# Designing a minibinder against peptidoglycan-associated lipoprotein

The target is an alphaproteobacterial peptidoglycan-associated lipoprotein, possibly a single domain of it.

Target sequence: MATPNLYSPPQFASGPSQVGLRSDVGDRIFFTTDSATLDPRGAGVVDQLAAWMRQYPSTTLRIEGHADERGTRDYNIALGDQRATAIRNRLLQLGIASERLSTVSYGKERPVASGSTPTVWAQNRRAVFVVL

Starting binder, 72 residues: MTEEQYEKYRRLFAEAVKVKRNDGSEAEADELERKLRELRAAFPGDAEAERRIKNMRKVIEEIRERNRRAAQ

The site is a target helix running from Asp74 to Asn89, together with the loops around Asp34 and Thr72. The binder meets it with helices 1 and 3. All structures and binding effects here are model predictions, and experiments could show otherwise. Each design is made from the baseline, the best design so far, and compared with it.

## Helices 1 and 3 against the target helix

The first design changes binder Phe13, which packs against target Tyr75, Ala78 and Gln82, to Ile. The interface is predicted to bind worse, and no reliable pose emerges. A shorter, branched side chain probably cannot cover the same surface as the ring.

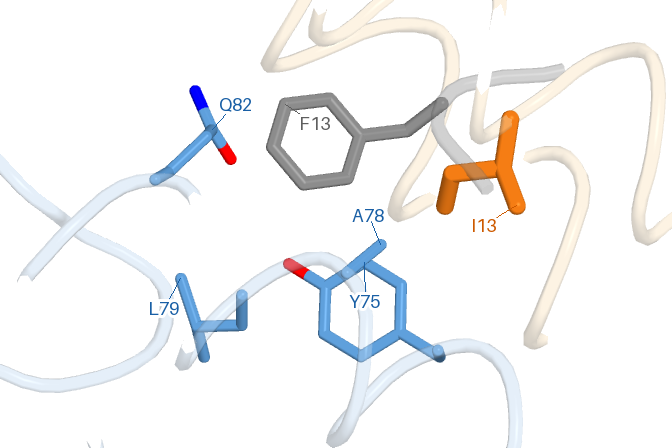
Phe13 to Ile near target Tyr75, Ala78, Leu79 and Gln82, with the old side chain gray, the new one orange and target residues blue. Dashes in these pictures mark polar contacts in a single prediction; a bond that most other predictions lack is treated as absent in the text.

Binder Arg10, which lies against target Tyr75, becomes Tyr. Predicted binding goes down, and the binder's placement is uncertain. A rigid ring may fit here less easily than a flexible chain.

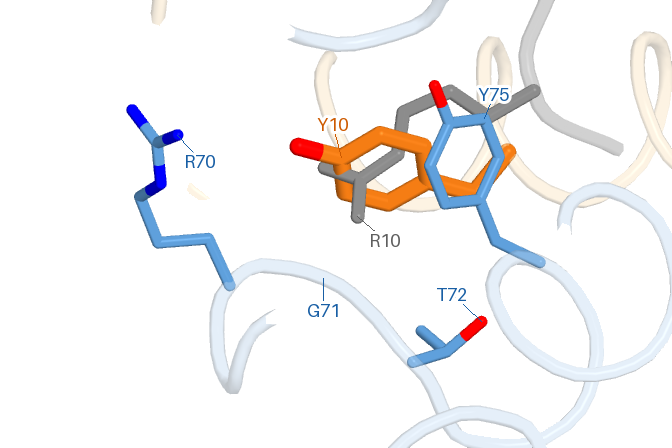
Arg10 to Tyr, with target Arg70, Gly71, Thr72 and Tyr75.

Binder Glu62 hydrogen-bonds to target Gln82 and Asn89. With Glu62 to Ser, the binder ranks below the baseline in predicted binding. The model settles on no pose, and Ser is plausibly too short to reach the target helix.

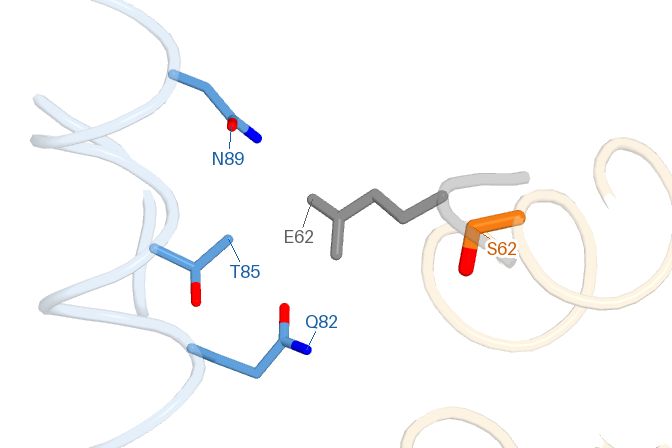
Glu62 to Ser, with target Gln82, Thr85 and Asn89.

Val59 to Trp replaces a small binder side chain resting on target Gln82. Computed affinity decreases, with no dependable pose. The indole may be too large for the space between the helices.

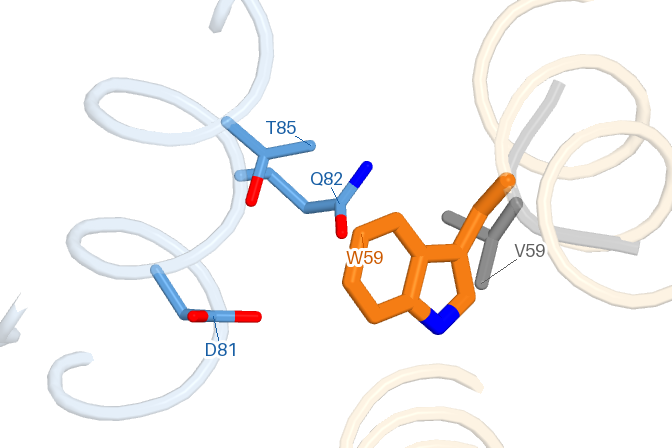
Val59 to Trp, overlaid on the earlier pose, with target Asp81, Gln82 and Thr85.

The next design pairs Val59 to His, at that same Gln82 contact, with Arg51 to Ile, at a binder position lacking a steady target partner. The interface is predicted to bind worse and has no clear geometry. His may suit the spot poorly, but the two effects cannot be separated.

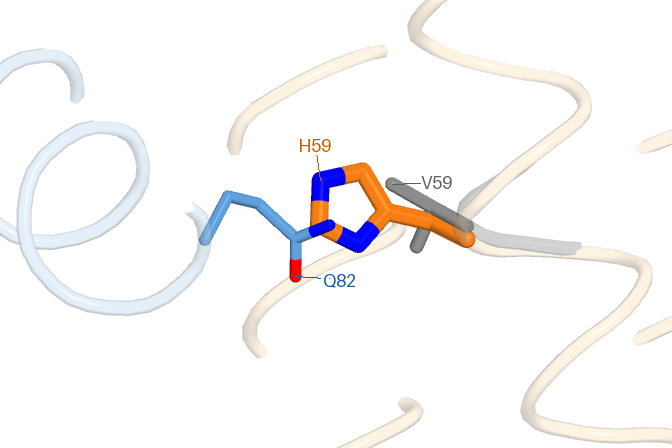
Val59 to His, overlaid on the earlier pose, with target Gln82.

Binder Lys20, which forms a salt bridge with target Asp81 and hydrogen bonds to Gln82 and Thr85, becomes Arg. Predicted binding goes up, and this design becomes the baseline. Arg keeps all those partners, and its broad guanidinium group may engage them with better geometry. Elsewhere, binder Arg10 gains a salt bridge to target Asp34, and binder Arg52 packs against that same aspartate.

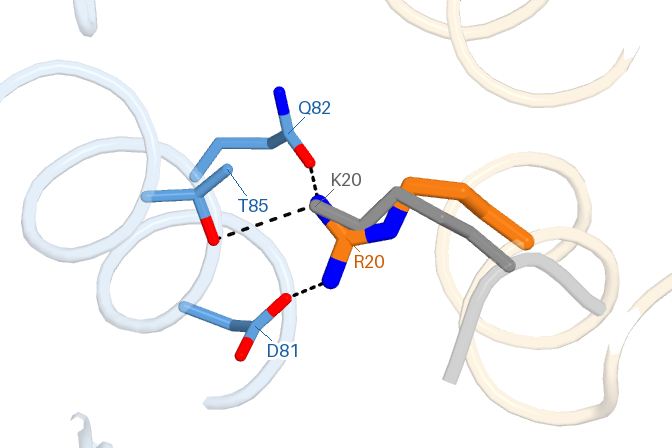
Lys20 to Arg, with target Asp81, Gln82 and Thr85.

Arg10 to Asn and Glu62 to Ala come together, replacing the binder residues that touch target Asp34 and Tyr75, and Gln82, respectively. The design ranks far below the baseline in predicted binding, without a credible pose. Both side chains may now fall short of the target, though neither can be blamed individually.

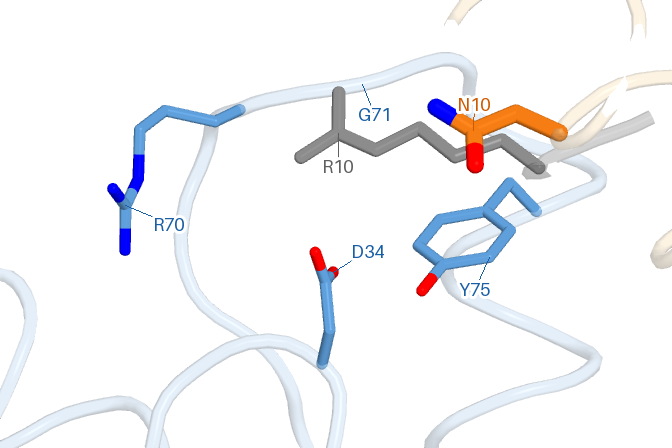
Arg10 to Asn, with target Asp34, Arg70, Gly71 and Tyr75.

Binder Lys58, which has no steady target contact, becomes Ala. Computed affinity roughly matches the baseline, and the substitution is not kept. Ala finds no partner either, which suggests a peripheral position.

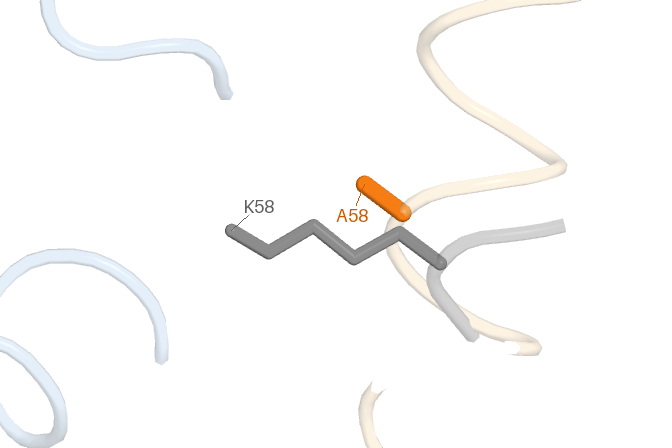
Lys58 to Ala, with no target residue close enough to draw.

## The surface around target Ala78 and Gln82

In this baseline, binder Phe13 covers target Tyr75, Ala78, Leu79 and Gln82. For Phe13 to Leu, the interface is predicted to bind far worse, and the pose is unresolved. Since Ile also falls short, the flat aromatic shape seems to matter beyond simple hydrophobicity.

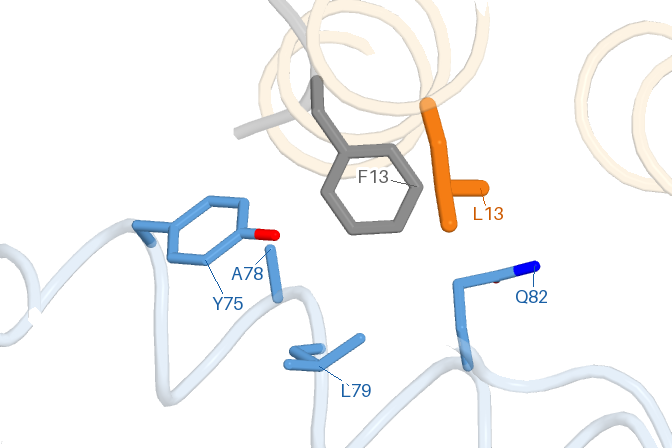
Phe13 to Leu, with target Tyr75, Ala78, Leu79 and Gln82.

Binder Val59, still against target Gln82, becomes Arg. Predicted binding drops sharply, and no trustworthy pose remains. Trp, His and Arg are all larger than Val, so crowding is a plausible common cause.

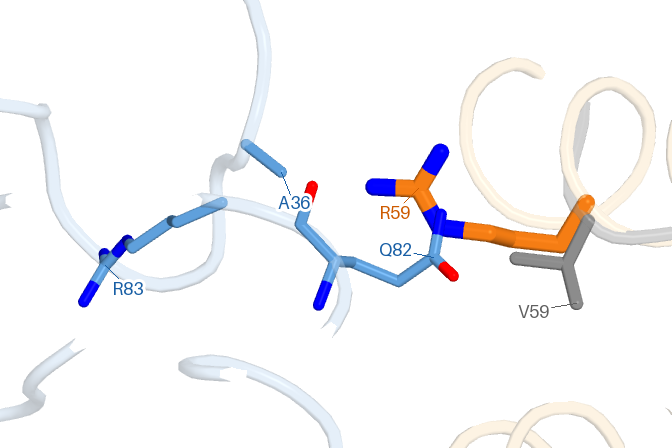
Val59 to Arg, overlaid on the earlier pose, with target Ala36, Gln82 and Arg83.

Phe13 to Lys puts a charged binder side chain on the patch formed by target Tyr75, Ala78, Leu79 and Gln82. The design ranks far below the baseline in predicted binding and cannot be placed with confidence. Losing the ring probably costs packing again, and burying a charge may add to the penalty.

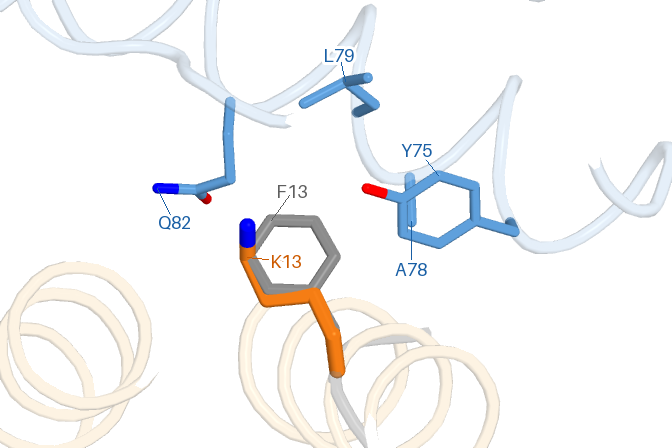
Phe13 to Lys, overlaid on the earlier pose, with target Tyr75, Ala78, Leu79 and Gln82.

Binder Val17, which sits against target Ala78 and Asp81, becomes Lys. Computed affinity decreases greatly, with no settled pose. Despite the nearby acid, the close approach to Ala78 seems to call for a compact, nonpolar side chain.

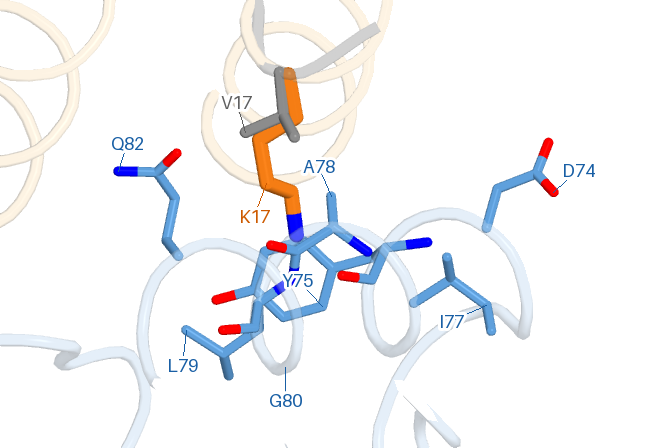
Val17 to Lys, overlaid on the earlier pose, with target Asp74, Tyr75, Ile77, Ala78, Leu79, Gly80 and Gln82.

## Target Asp74, Asp34 and Tyr75

Binder Lys18 forms a salt bridge with target Asp74. For Lys18 to Tyr, the interface is predicted to bind worse, and its arrangement is uncertain. The lost charge or the added ring could be responsible, so this does not establish that the bridge is required.

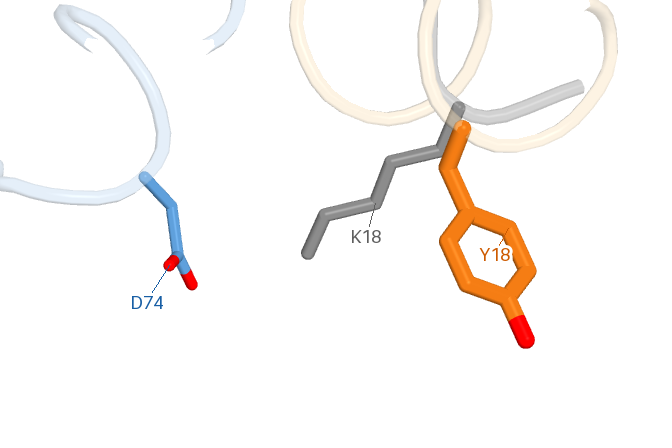
Lys18 to Tyr, with target Asp74.

Binder Arg52, which packs against target Asp34 and forms a salt bridge with it, becomes Asn. Predicted binding goes down. Asn makes no lasting target contact, and binder Tyr6 also loses its packing on Asp34. A long, positive side chain appears to help hold this loop.

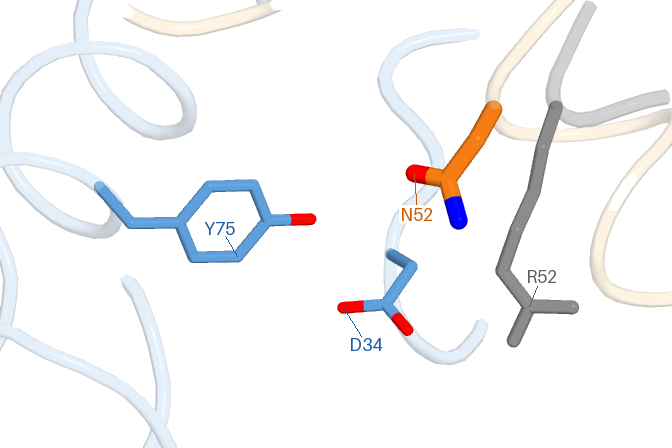
Arg52 to Asn, with target Asp34 and Tyr75.

Arg10 to Gln replaces the binder residue that bridges to target Asp34 and leans on Tyr75. The design ranks above the baseline in predicted binding and takes its place. Gln keeps the Tyr75 contact without the salt bridge, and binder Tyr9 now packs on Tyr75 too.

However, binder Lys18 loses its bridge to target Asp74, and binder Glu48 comes close to the like-charged Asp34. The contacts therefore do not fully explain the gain. Position 10 may favor a flexible chain long enough to lie along Tyr75, with no need for a charge.

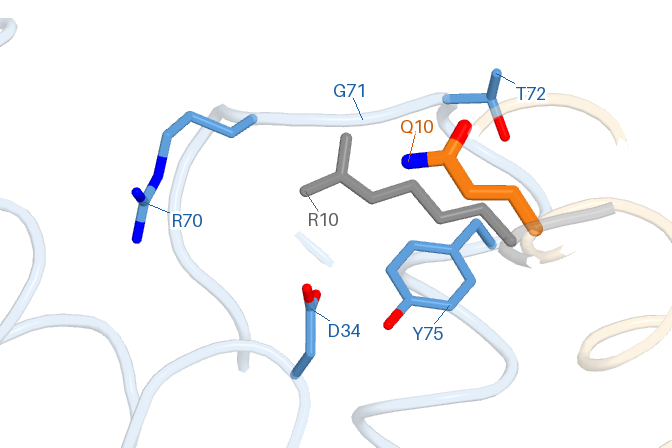
Arg10 to Gln, with target Asp34, Arg70, Gly71, Thr72 and Tyr75.

## The flanks of the interface

Binder Glu62, hydrogen-bonded to target Gln82, becomes Tyr. Computed affinity increases greatly, and the design becomes the baseline. The ring packs across target Gln82, Thr85 and Ala86, while binder Asn55 gains packing on target Ser35 and a hydrogen bond to the Ala36 backbone. Covering this surface seems to be worth more than the polar contact, consistent with the poor showing of the short side chains.

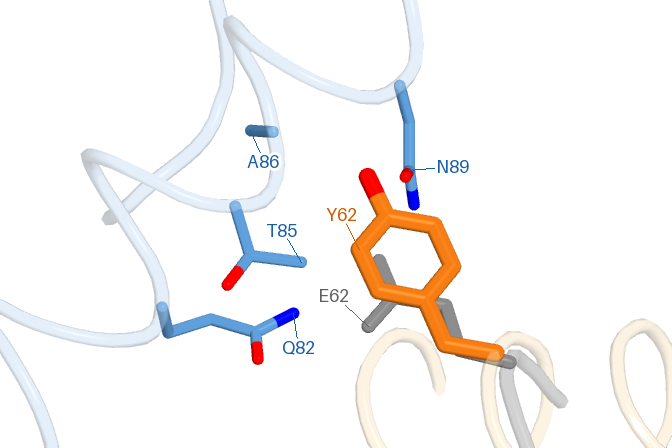
Glu62 to Tyr, with target Gln82, Thr85, Ala86 and Asn89.

Ala14 to Val is combined with Lys58 to Leu. In the baseline, binder Ala14 only grazes target Asp74, Tyr75 and Ala78, and binder Lys58 just brushes Gln82. The interface is predicted to bind better, and both substitutions are carried forward.

Val14 packs against target Asp74 and Tyr75, whereas Leu58 makes only glancing contact with Thr37 and Gln82. Binder Gln10 gains a hydrogen bond to target Thr72, and binder Asn55 packs on Asp34. Filling a gap at position 14 is a plausible explanation, but neither substitution is tested alone.

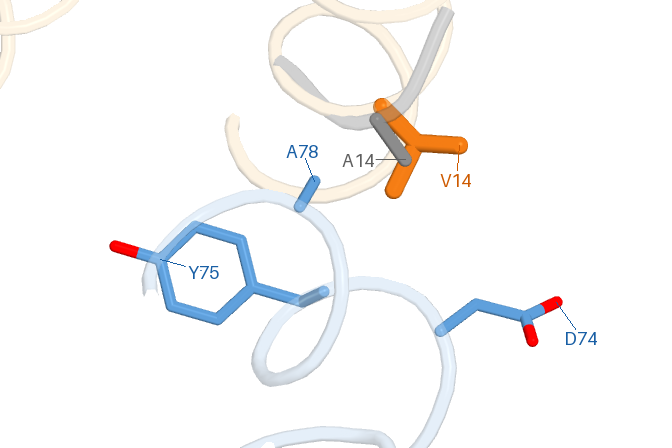
Ala14 to Val, with target Asp74, Tyr75 and Ala78.

Binder Arg52, still packed against and charge-paired with target Asp34, becomes His. Predicted binding goes down. His keeps the packing but not the salt bridge, and binder Glu48 again approaches Asp34. Binder Tyr6, Tyr9 and Gln10 lose contacts with target Asp34, Tyr75 and the Thr72 backbone, respectively. As with Asn, the result suggests that Arg's reach and charge support neighboring contacts.

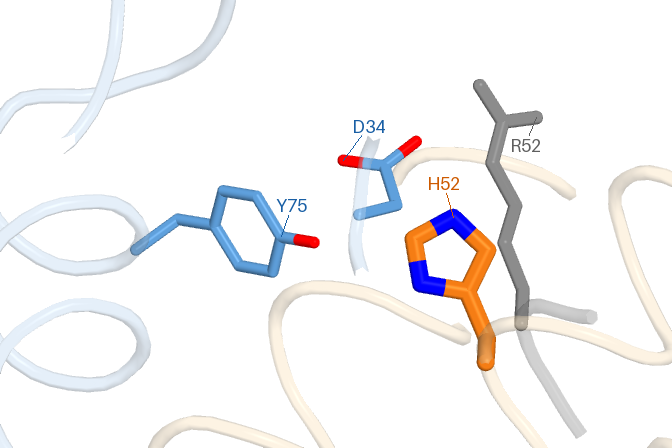
Arg52 to His, with target Asp34 and Tyr75.

## What the target wants

The best design carries Arg10 to Gln, Ala14 to Val, Lys20 to Arg, Lys58 to Leu and Glu62 to Tyr. It is predicted to bind far better than the starting design, with a confidently modelled interface.

Final sequence: MTEEQYEKYQRLFVEAVKVRRNDGSEAEADELERKLRELRAAFPGDAEAERRIKNMRLVIEYIRERNRRAAQ

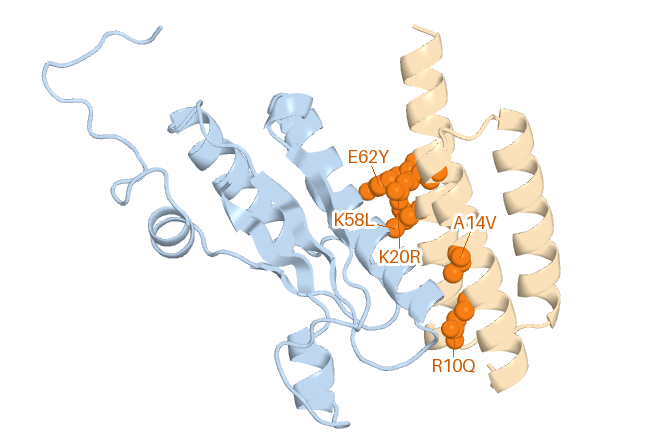
The final complex, with the target pale blue, the binder pale orange and side chains that differ from the start as orange spheres.

Along the target helix, the predictions favor aromatic rings beside compact nonpolar side chains. Binder Phe13 covers the patch from target Tyr75 to Gln82, and binder Tyr62 covers Gln82, Thr85 and Ala86. Valine suits binder positions 17 and 59, and probably 14. Binder position 10 does best with Gln, which joins Tyr9 against target Tyr75 and reaches Thr72.

At the target's Asp81 and Asp34, the predictions favor binder Arg20 and Arg52, respectively. Binder Arg21 also pairs with Asp81, while Tyr6, Arg51 and Asn55 hydrogen-bond to the Asp34 loop, though none of these is tested alone. Binder position 58 appears tolerant, and the salt bridge to target Asp74 appears dispensable.

The predictions argue against replacing the ring at binder position 13, enlarging 59, putting Lys at 17, shortening 52 or 62, and placing Tyr at 10 or 18.